# Side-chain swaps in a nanobody against a DUF4391 protein

The target is a DUF4391 domain-containing protein from Siminovitchia fortis, possibly a single domain of it. Its site is a helical surface that mixes charged, polar and hydrophobic side chains.

Target sequence: FSQTQLYQRLEPFLYLVTRFYFRNSGLFEIKDDEGEIYKLQQEQKKQLDFGEKMELHMKIKRLEQQITSKLEKIKELC

Starting nanobody (VHH): QVQLVESGGGLVQAGGSLTLSCVASGRTFSRYTTGWFRQAPGKEREFVAAITSGDGDTNYADSVKGRFTISRDDAKNTVYLQMNSLKPEETAVYYCAADLSGFVLEEPEFYSYWGQGTQVTVSS

Structure prediction before any mutation:
């Protein structure tokens, strides 16, 4: 097979593998972000100062936005 | 990231009981501090009860302590509010709310997600 003929036979497969890889990589990033949110929630419960609780809340909100963006990107790959 | 749907509202006699349900779609309730709020006509939303993310600690408004119970069923992704010994002044629209906070806030402004509400009417 010529290099061009091999590429033509593999391109649809490589497209599917590439989409599967990026979808799964995005799911791992979301799982990591969820783990960080959990840690911040536990830290919030330990803090007595309302200002410290709210600072942590702002970090949680930023991570929530990141997860939302990643989920929208994954939705596009499906 | 979560859509909330309340159910279980209706008409009940004073002294009666009612169970409200809040079902989430999307992510699981165990990641969210979930609260119930209520709003009577012409009044602001007021805190009723909440259950915290993770450990499931509960908190209640003084006016409902001992009569209302909040609980969570993670398998069904549902939060319940059991309301006993209902009084006519508890007539209101009841709202389910959720936030990724790790502690209970009684102010409605801190909750990111809200349901549409369910009407509870307590007749005398």
């Amino acid at each position: 097979f010529s290099q061009t003929q091999l590429y033509q036979r593999l391109e649809p497969f490589l497209y599917l593998v590439t989409r599967f890889y990026f979808r799964n990589s995005g799911l791992f990033e979301i799982k990591d972000d969820e783990g960080e949110i959990y840690k911040l929630q536990q830290e919030q419960k330990k803090q007595l100062d309302f200002g410290e609780k709210m600072e942590l809340h702002m970090k949680i909100k930023r991570l929530e936005q990141q997860i939302t963006s990643k989920l929208e990107k994954i939705k596009e790959l499906c | 990231q979560v859509q909330l749907v309340e159910s279980g509202g209706g008409l009940v006699q004073a002294g009666g009981s009612l169970t409200l349900s809040c079902v989430a779609s999307g992510r699981t309730f165990s990641r969210y501090t979930t609260g119930w709020f209520r709003q009577a006509p012409g009044k602001e939303r007021e805190f009723v009860a909440a259950i915290t993310s993770g450990d499931g600690d509960t908190n209640y408004a003084d006016s409902v302590k001992g009569r209302f119970t909040i609980s969570r069923d993670d398998a069904k992704n549902t939060v319940y509010l059991q309301m006993n010994s209902l009084k006519p002044e508890e007539t209101a629209v009841y709202y389910c709310a959720a936030d990724l906070s790790g502690f209970v806030l009684e102010e409605p402004e801190f909750y990111s997600y809200w349901g549409q509400g369910t009407q509870v009417t307590v007749s005398s």

Numbering is sequential along each chain and follows no antibody scheme. All structures and binding outcomes here are computed, not measured. Each trial makes swaps in the nanobody and is compared with the parent sequence, the best design up to that point.

## Trial 1: R27Y/F103H

R27 in CDR1 forms a salt bridge with target E34, and F103 in CDR3 rests against target Q44, F50 and K53. The variant is predicted to bind worse and is dropped. The model cannot place it reliably. Losing the charge pair, making the ring more polar, or both may be responsible.

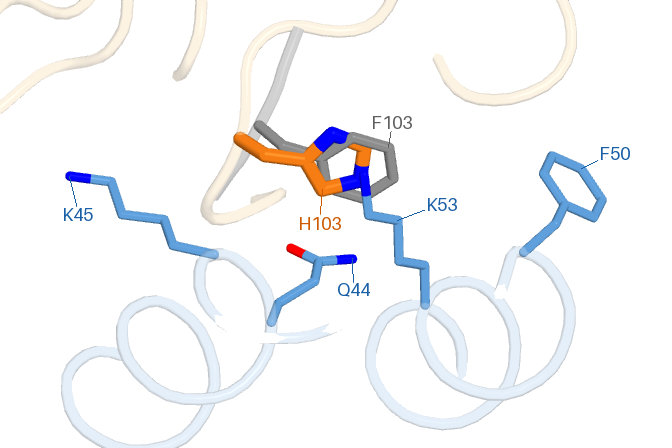
F103H beside target Q44, K45, F50 and K53, with the old side chain gray, the new one orange and target residues blue. Each close-up shows one of several predicted models, with close polar atoms joined by dashes; a bond that most other predictions lack is treated as absent in the text.

## Trial 2: R31L

R31 in CDR1 hydrogen-bonds to the backbone of target E34 and, through its own backbone, to target Q41. The swap comes out ahead in the prediction and enters the parent sequence. L31 keeps the Q41 bond and lies against target E34 and Y38, while binder R27 reaches target L71 and binder T28 bonds to E34. Leucine probably suits the nonpolar surface of the tyrosine ring and the glutamate stem.

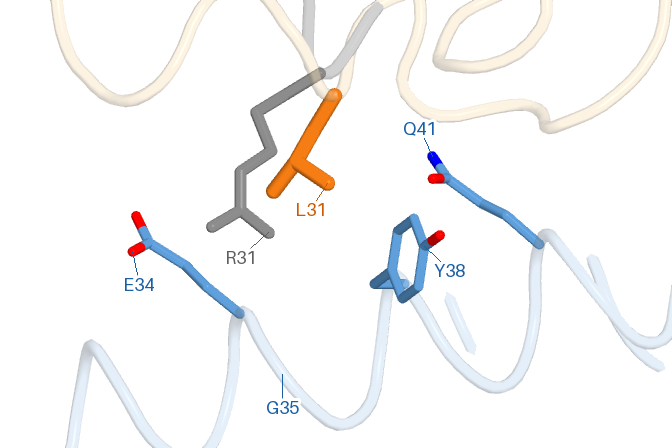
R31L with target E34, Y38 and Q41.

## Trial 3: T28A/S101D/G102L

T28 hydrogen-bonds to target E34. In CDR3, S101 grazes target Q41, Q44 and H57, and the G102 backbone bonds to target Q44 and K45. The variant is far inferior by the score and is discarded. D101 bonds to Q44 and H57 and L102 covers Q41 and K45, but the pose shifts. A28 loses its hydrogen bond, as do binder S53 (to K45) and D99 (to H57), so the new contacts may come at the expense of established ones.

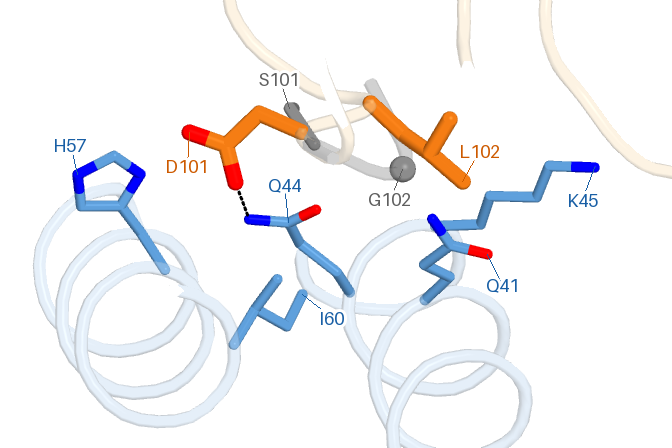
S101D/G102L with target Q41, Q44, K45 and H57.

## Trial 4: R27L/F103H/Y113S

R27 pairs with target E34 and touches L71, F103 contacts the target patch around F50, and Y113 in CDR3 hydrogen-bonds to target E64. The modelled interaction gets much weaker. No dependable pose emerges, plausibly because separate anchors change at once.

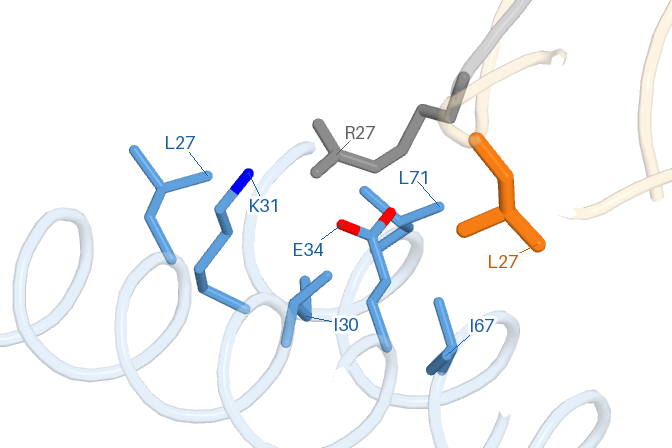
R27L with target I30, E34 and L71.

## Trial 5: S53G/G102S

S53 in CDR2 and G102 both make backbone hydrogen bonds to target K45, and G102 also bonds to target Q44. By the model, the variant is less likely to bind. Both K45 bonds disappear, along with the bond from binder D99 to target H57. Binder D57 now pairs with K45 and binder S101 bonds to Q44 and H57, apparently without making up the loss.

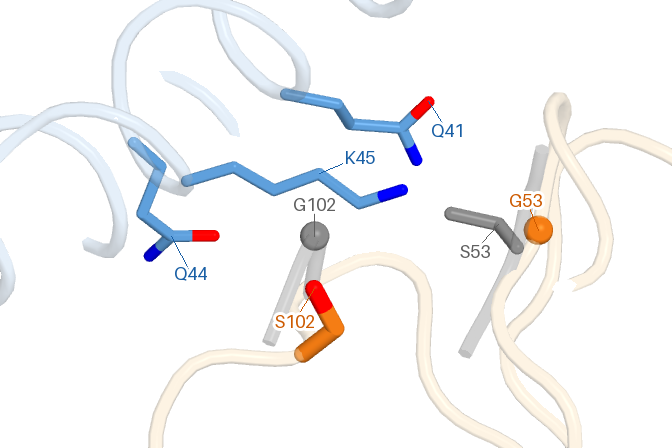
S53G/G102S with target Q41, Q44 and K45.

## Trial 6: S53W

The backbone of S53 bonds to target K45. This single swap falls far behind in the prediction. The complex has no trustworthy pose, which suggests that a bulky indole does not fit here.

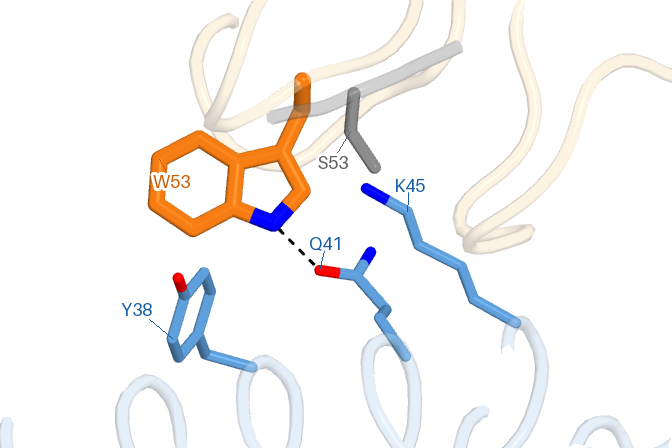
S53W with target Y38, Q41 and K45.

## Trial 7: T28N/D55W/L100D

T28 bonds to target E34, and D55 in CDR2 forms a salt bridge with target K45. L100 in CDR3 nestles against target I37, I60 and E64, with a backbone bond to Q41. Predicted binding is much worse, and the placement is uncertain. The swaps remove a charge pair and bring a carboxylate toward isoleucines and a glutamate, either of which could be costly.

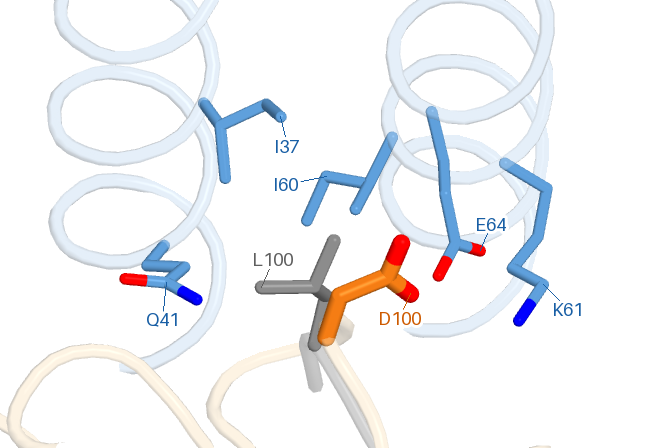
L100D, laid onto the parent pose, with target I37, Q41, I60 and E64.

## Trial 8: S101D/G102L

S101 lightly brushes target Q41, Q44 and H57, while the G102 backbone bonds to Q44 and K45. The pair is far inferior by the score and yields no reliable pose. The setback of trial 3 therefore does not require T28A. One possibility is that D101 adds too much negative charge near binder D99.

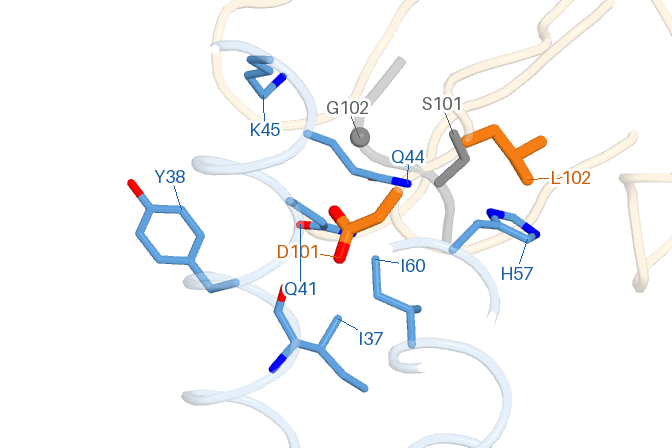
S101D/G102L, laid onto the parent pose, with target Q41, Q44, K45 and H57.

## Trial 9: S53G/D99R

S53 bonds to target K45, and D99 in CDR3 bonds to target H57 and pairs with K61. The model finds the variant much less likely to bind. It settles on no clear pose, perhaps because arginine turns attraction to K61 into repulsion.

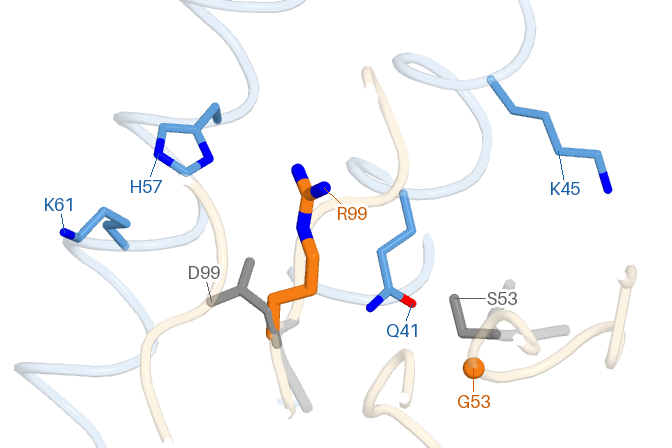
S53G/D99R with target K45, H57 and K61.

## Trial 10: D99Y/S101T

D99 engages target H57 and K61, while S101 makes only glancing contact near Q44 and H57. The variant comes out far behind in the prediction. Its pose is unresolved, and the larger side chains may crowd the loop.

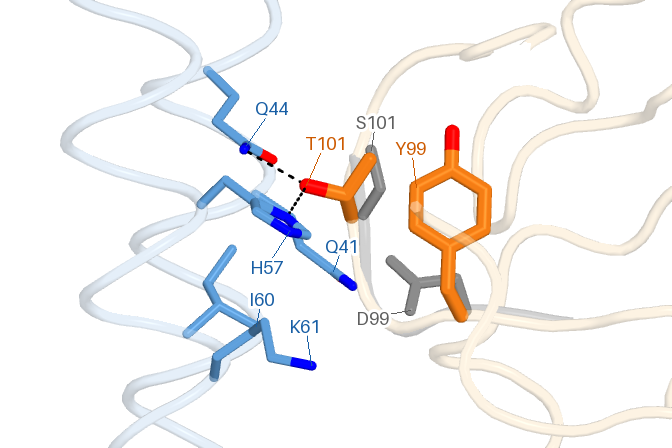
D99Y/S101T with target Q44, H57 and K61.

## Trial 11: L31R/T34M/E109R

L31 lies against target E34 and Y38, whereas binder T34 (CDR1) and E109 (CDR3) have no stable target contact. The modelled interaction weakens greatly, with no credible pose. Undoing the swap of trial 2 probably contributes, though the other swaps may too.

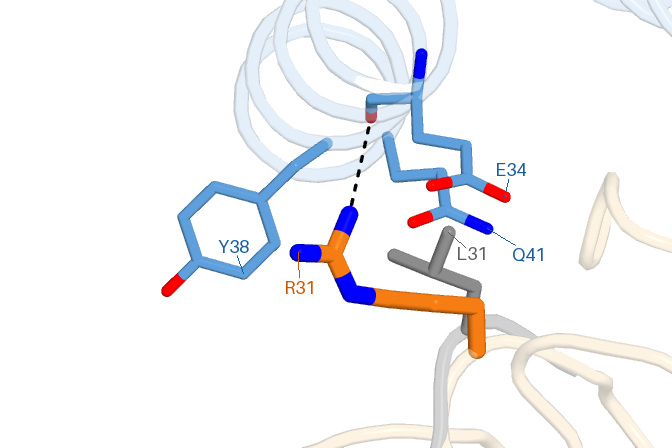
L31R with target E34, Y38 and Q41.

## Trial 12: T28V/D99N/G102S

T28 bonds to target E34, D99 to target H57 and K61, and the G102 backbone to target Q44 and K45. The variant is predicted to bind much worse, so the trial 2 design remains the parent sequence. V28 touches E34 without a hydrogen bond, and N99 only skims H57. S102 adds a bond to Q44 and binder S101 one to H57, but these seem not to offset the lost polar contacts.

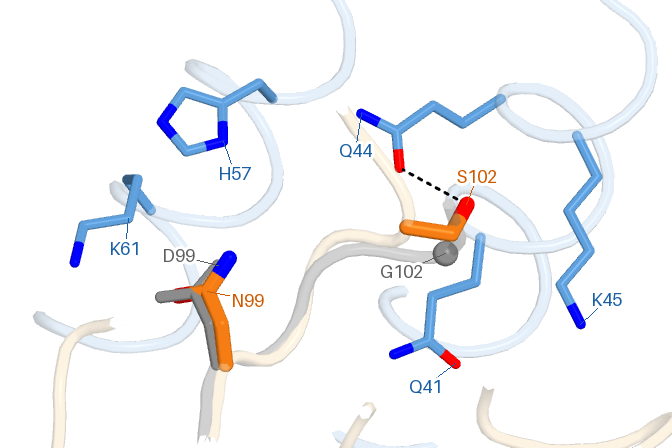
D99N/G102S with target Q44, K45, H57 and K61.

## Trial 13: T28A/Y32W

In CDR1, T28 hydrogen-bonds to target E34 and Y32 grazes target E64. The variant is superior by the score, and both swaps are kept. A28 and W32 make only faint contact with those same residues, and binder L100 leaves target I37. The contacts do not explain the gain.

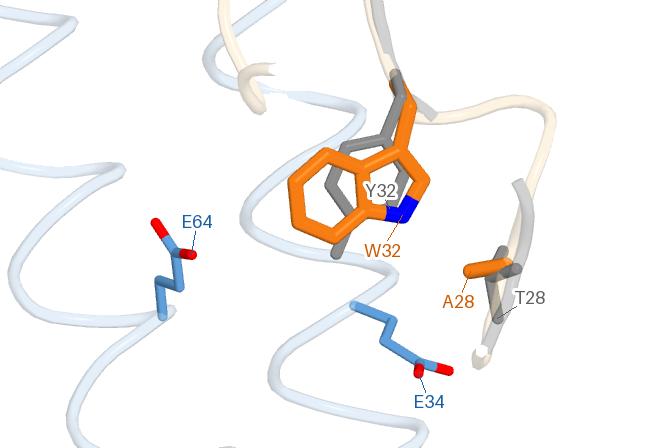
T28A/Y32W with target E34 and E64.

## Trial 14: L31F/F103P

L31 rests on target E34 and Y38, and F103 on target Q44, F50 and K53. The modelled interaction becomes much weaker, and the variant is set aside. F31 retains only the backbone bond to target Q41, and P103 reaches only Q44. Reduced packing at both patches is the likely cause.

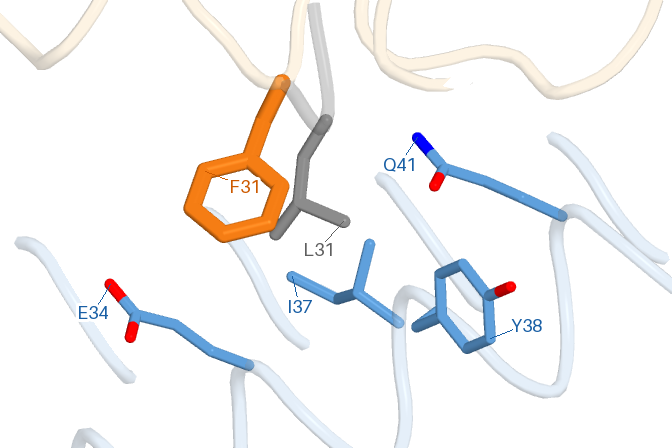
L31F with target E34, I37, Y38 and Q41.

## Trial 15: G102L/V104G/E109R

The G102 backbone bonds to target Q44 and K45, while V104 and E109, also in CDR3, lack lasting target contacts. The variant is more likely to bind, by the model, and becomes the parent sequence. L102 keeps the Q44 bond and lies along target Q41 and K45. Binder S101 now bonds to target Q44 and H57, while binder D99 releases H57. G104 and R109 stay off the target but could affect loop shape or charge, so the added leucine packing cannot take sole credit.

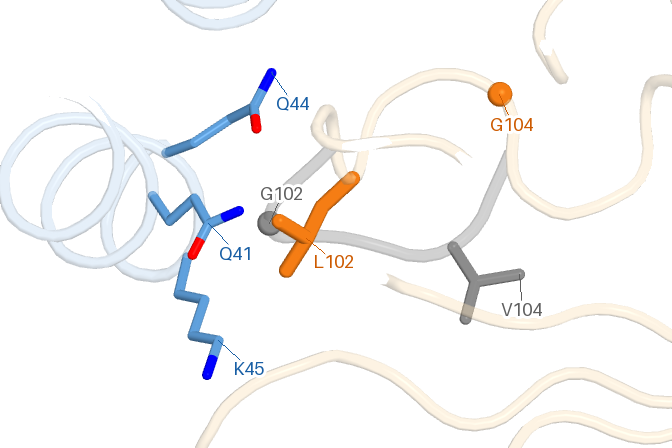
G102L/V104G with target Q41, Q44 and K45.

## Trial 16: R27K/S53F

R27 pairs with target E34 and leans on I30 and L71, while S53 bonds to target Q41 and K45. The prediction puts the variant far behind, and it is not kept. K27 preserves the salt bridge but loses the hydrophobic contacts. F53 lies against Q41 and K45 but gives up the Q41 hydrogen bond. Either arginine's packing or serine's small polar side chain may matter.

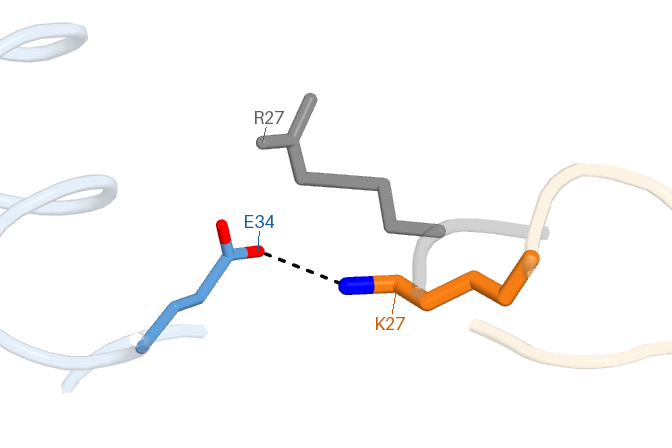
R27K with target E34, the parent laid onto the new pose.

## Trial 17: T33S/D99S/S101D

T33 in CDR1 has no steady partner on the target. D99 pairs with target K61 but sits near the like-charged E64, and S101 bonds to target Q44 and H57. The variant is predicted to bind better, and all its swaps are carried forward. D101 keeps the Q44 and H57 bonds, while S33 and S99 make no stable contact. Binder Q1 bonds to target E64 and T68 and binder W32 settles against E64, although binder S53 loses its bonds. Removing D99 may relieve repulsion and accommodate D101, which would fit trials 3 and 8, though the surrounding sequence has also changed.

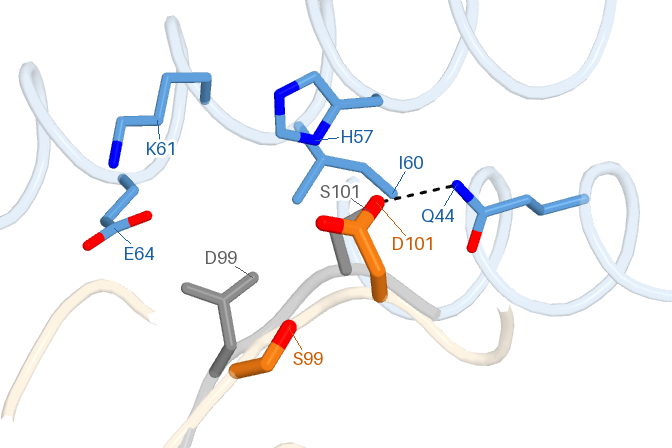
D99S/S101D with target Q44, H57, K61 and E64.

## Trial 18: L31R/S112D

L31 contacts target E34 and Y38, and S112 in CDR3 hydrogen-bonds to target K61 and E64. The variant is far inferior by the score and is discarded. It cannot be placed with confidence. Lost leucine packing and a new negative charge beside E64 are both plausible causes.

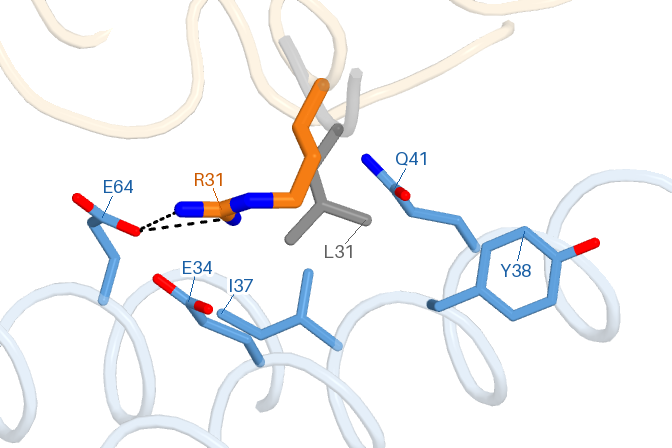
L31R with target E34, Y38 and Q41.

## The resulting design

The best design is that of trial 17, carrying T28A/R31L/Y32W/T33S/D99S/S101D/G102L/V104G/E109R. It is predicted to bind far better than the starting nanobody, and its modelled interface is confident.

Final sequence: QVQLVESGGGLVQAGGSLTLSCVASGRAFSLWSTGWFRQAPGKEREFVAAITSGDGDTNYADSVKGRFTISRDDAKNTVYLQMNSLKPEETAVYYCAASLDLFGLEEPRFYSYWGQGTQVTVSS

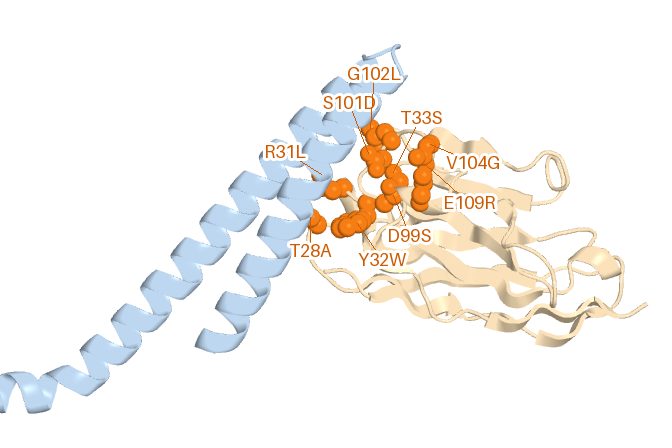
The final complex, with the target pale blue, the binder pale orange and side chains that differ from the start as orange spheres.

## What the predictions favor

The predictions favor hydrophobic side chains on the target's exposed nonpolar surfaces: binder L31 on target E34 and Y38, L100 on I37 and I60, L102 along Q41, and F103 and F110 across the F50, M54 and H57 region. Only R31L is a gain isolated to a single swap.

Polar contacts complete the interface. Binder R27 pairs with target E34 while covering I30 and L71, and binder D55 pairs with target K45. Binder D101 bonds to target Q44 and H57, and is favored only in a design that also has serine at 99. Binder S112 bonds to target K61 and E64, and binder Q1 to target E64 and T68.

The clearest thing to avoid is tryptophan at binder position 53. Variants also fare worse when they replace R27, S53 or F103, restore arginine at 31, put a bulky residue at 99, combine D99 with D101, or place aspartate at 100 or 112 near target E64. These warnings are less certain because the swaps came in combination.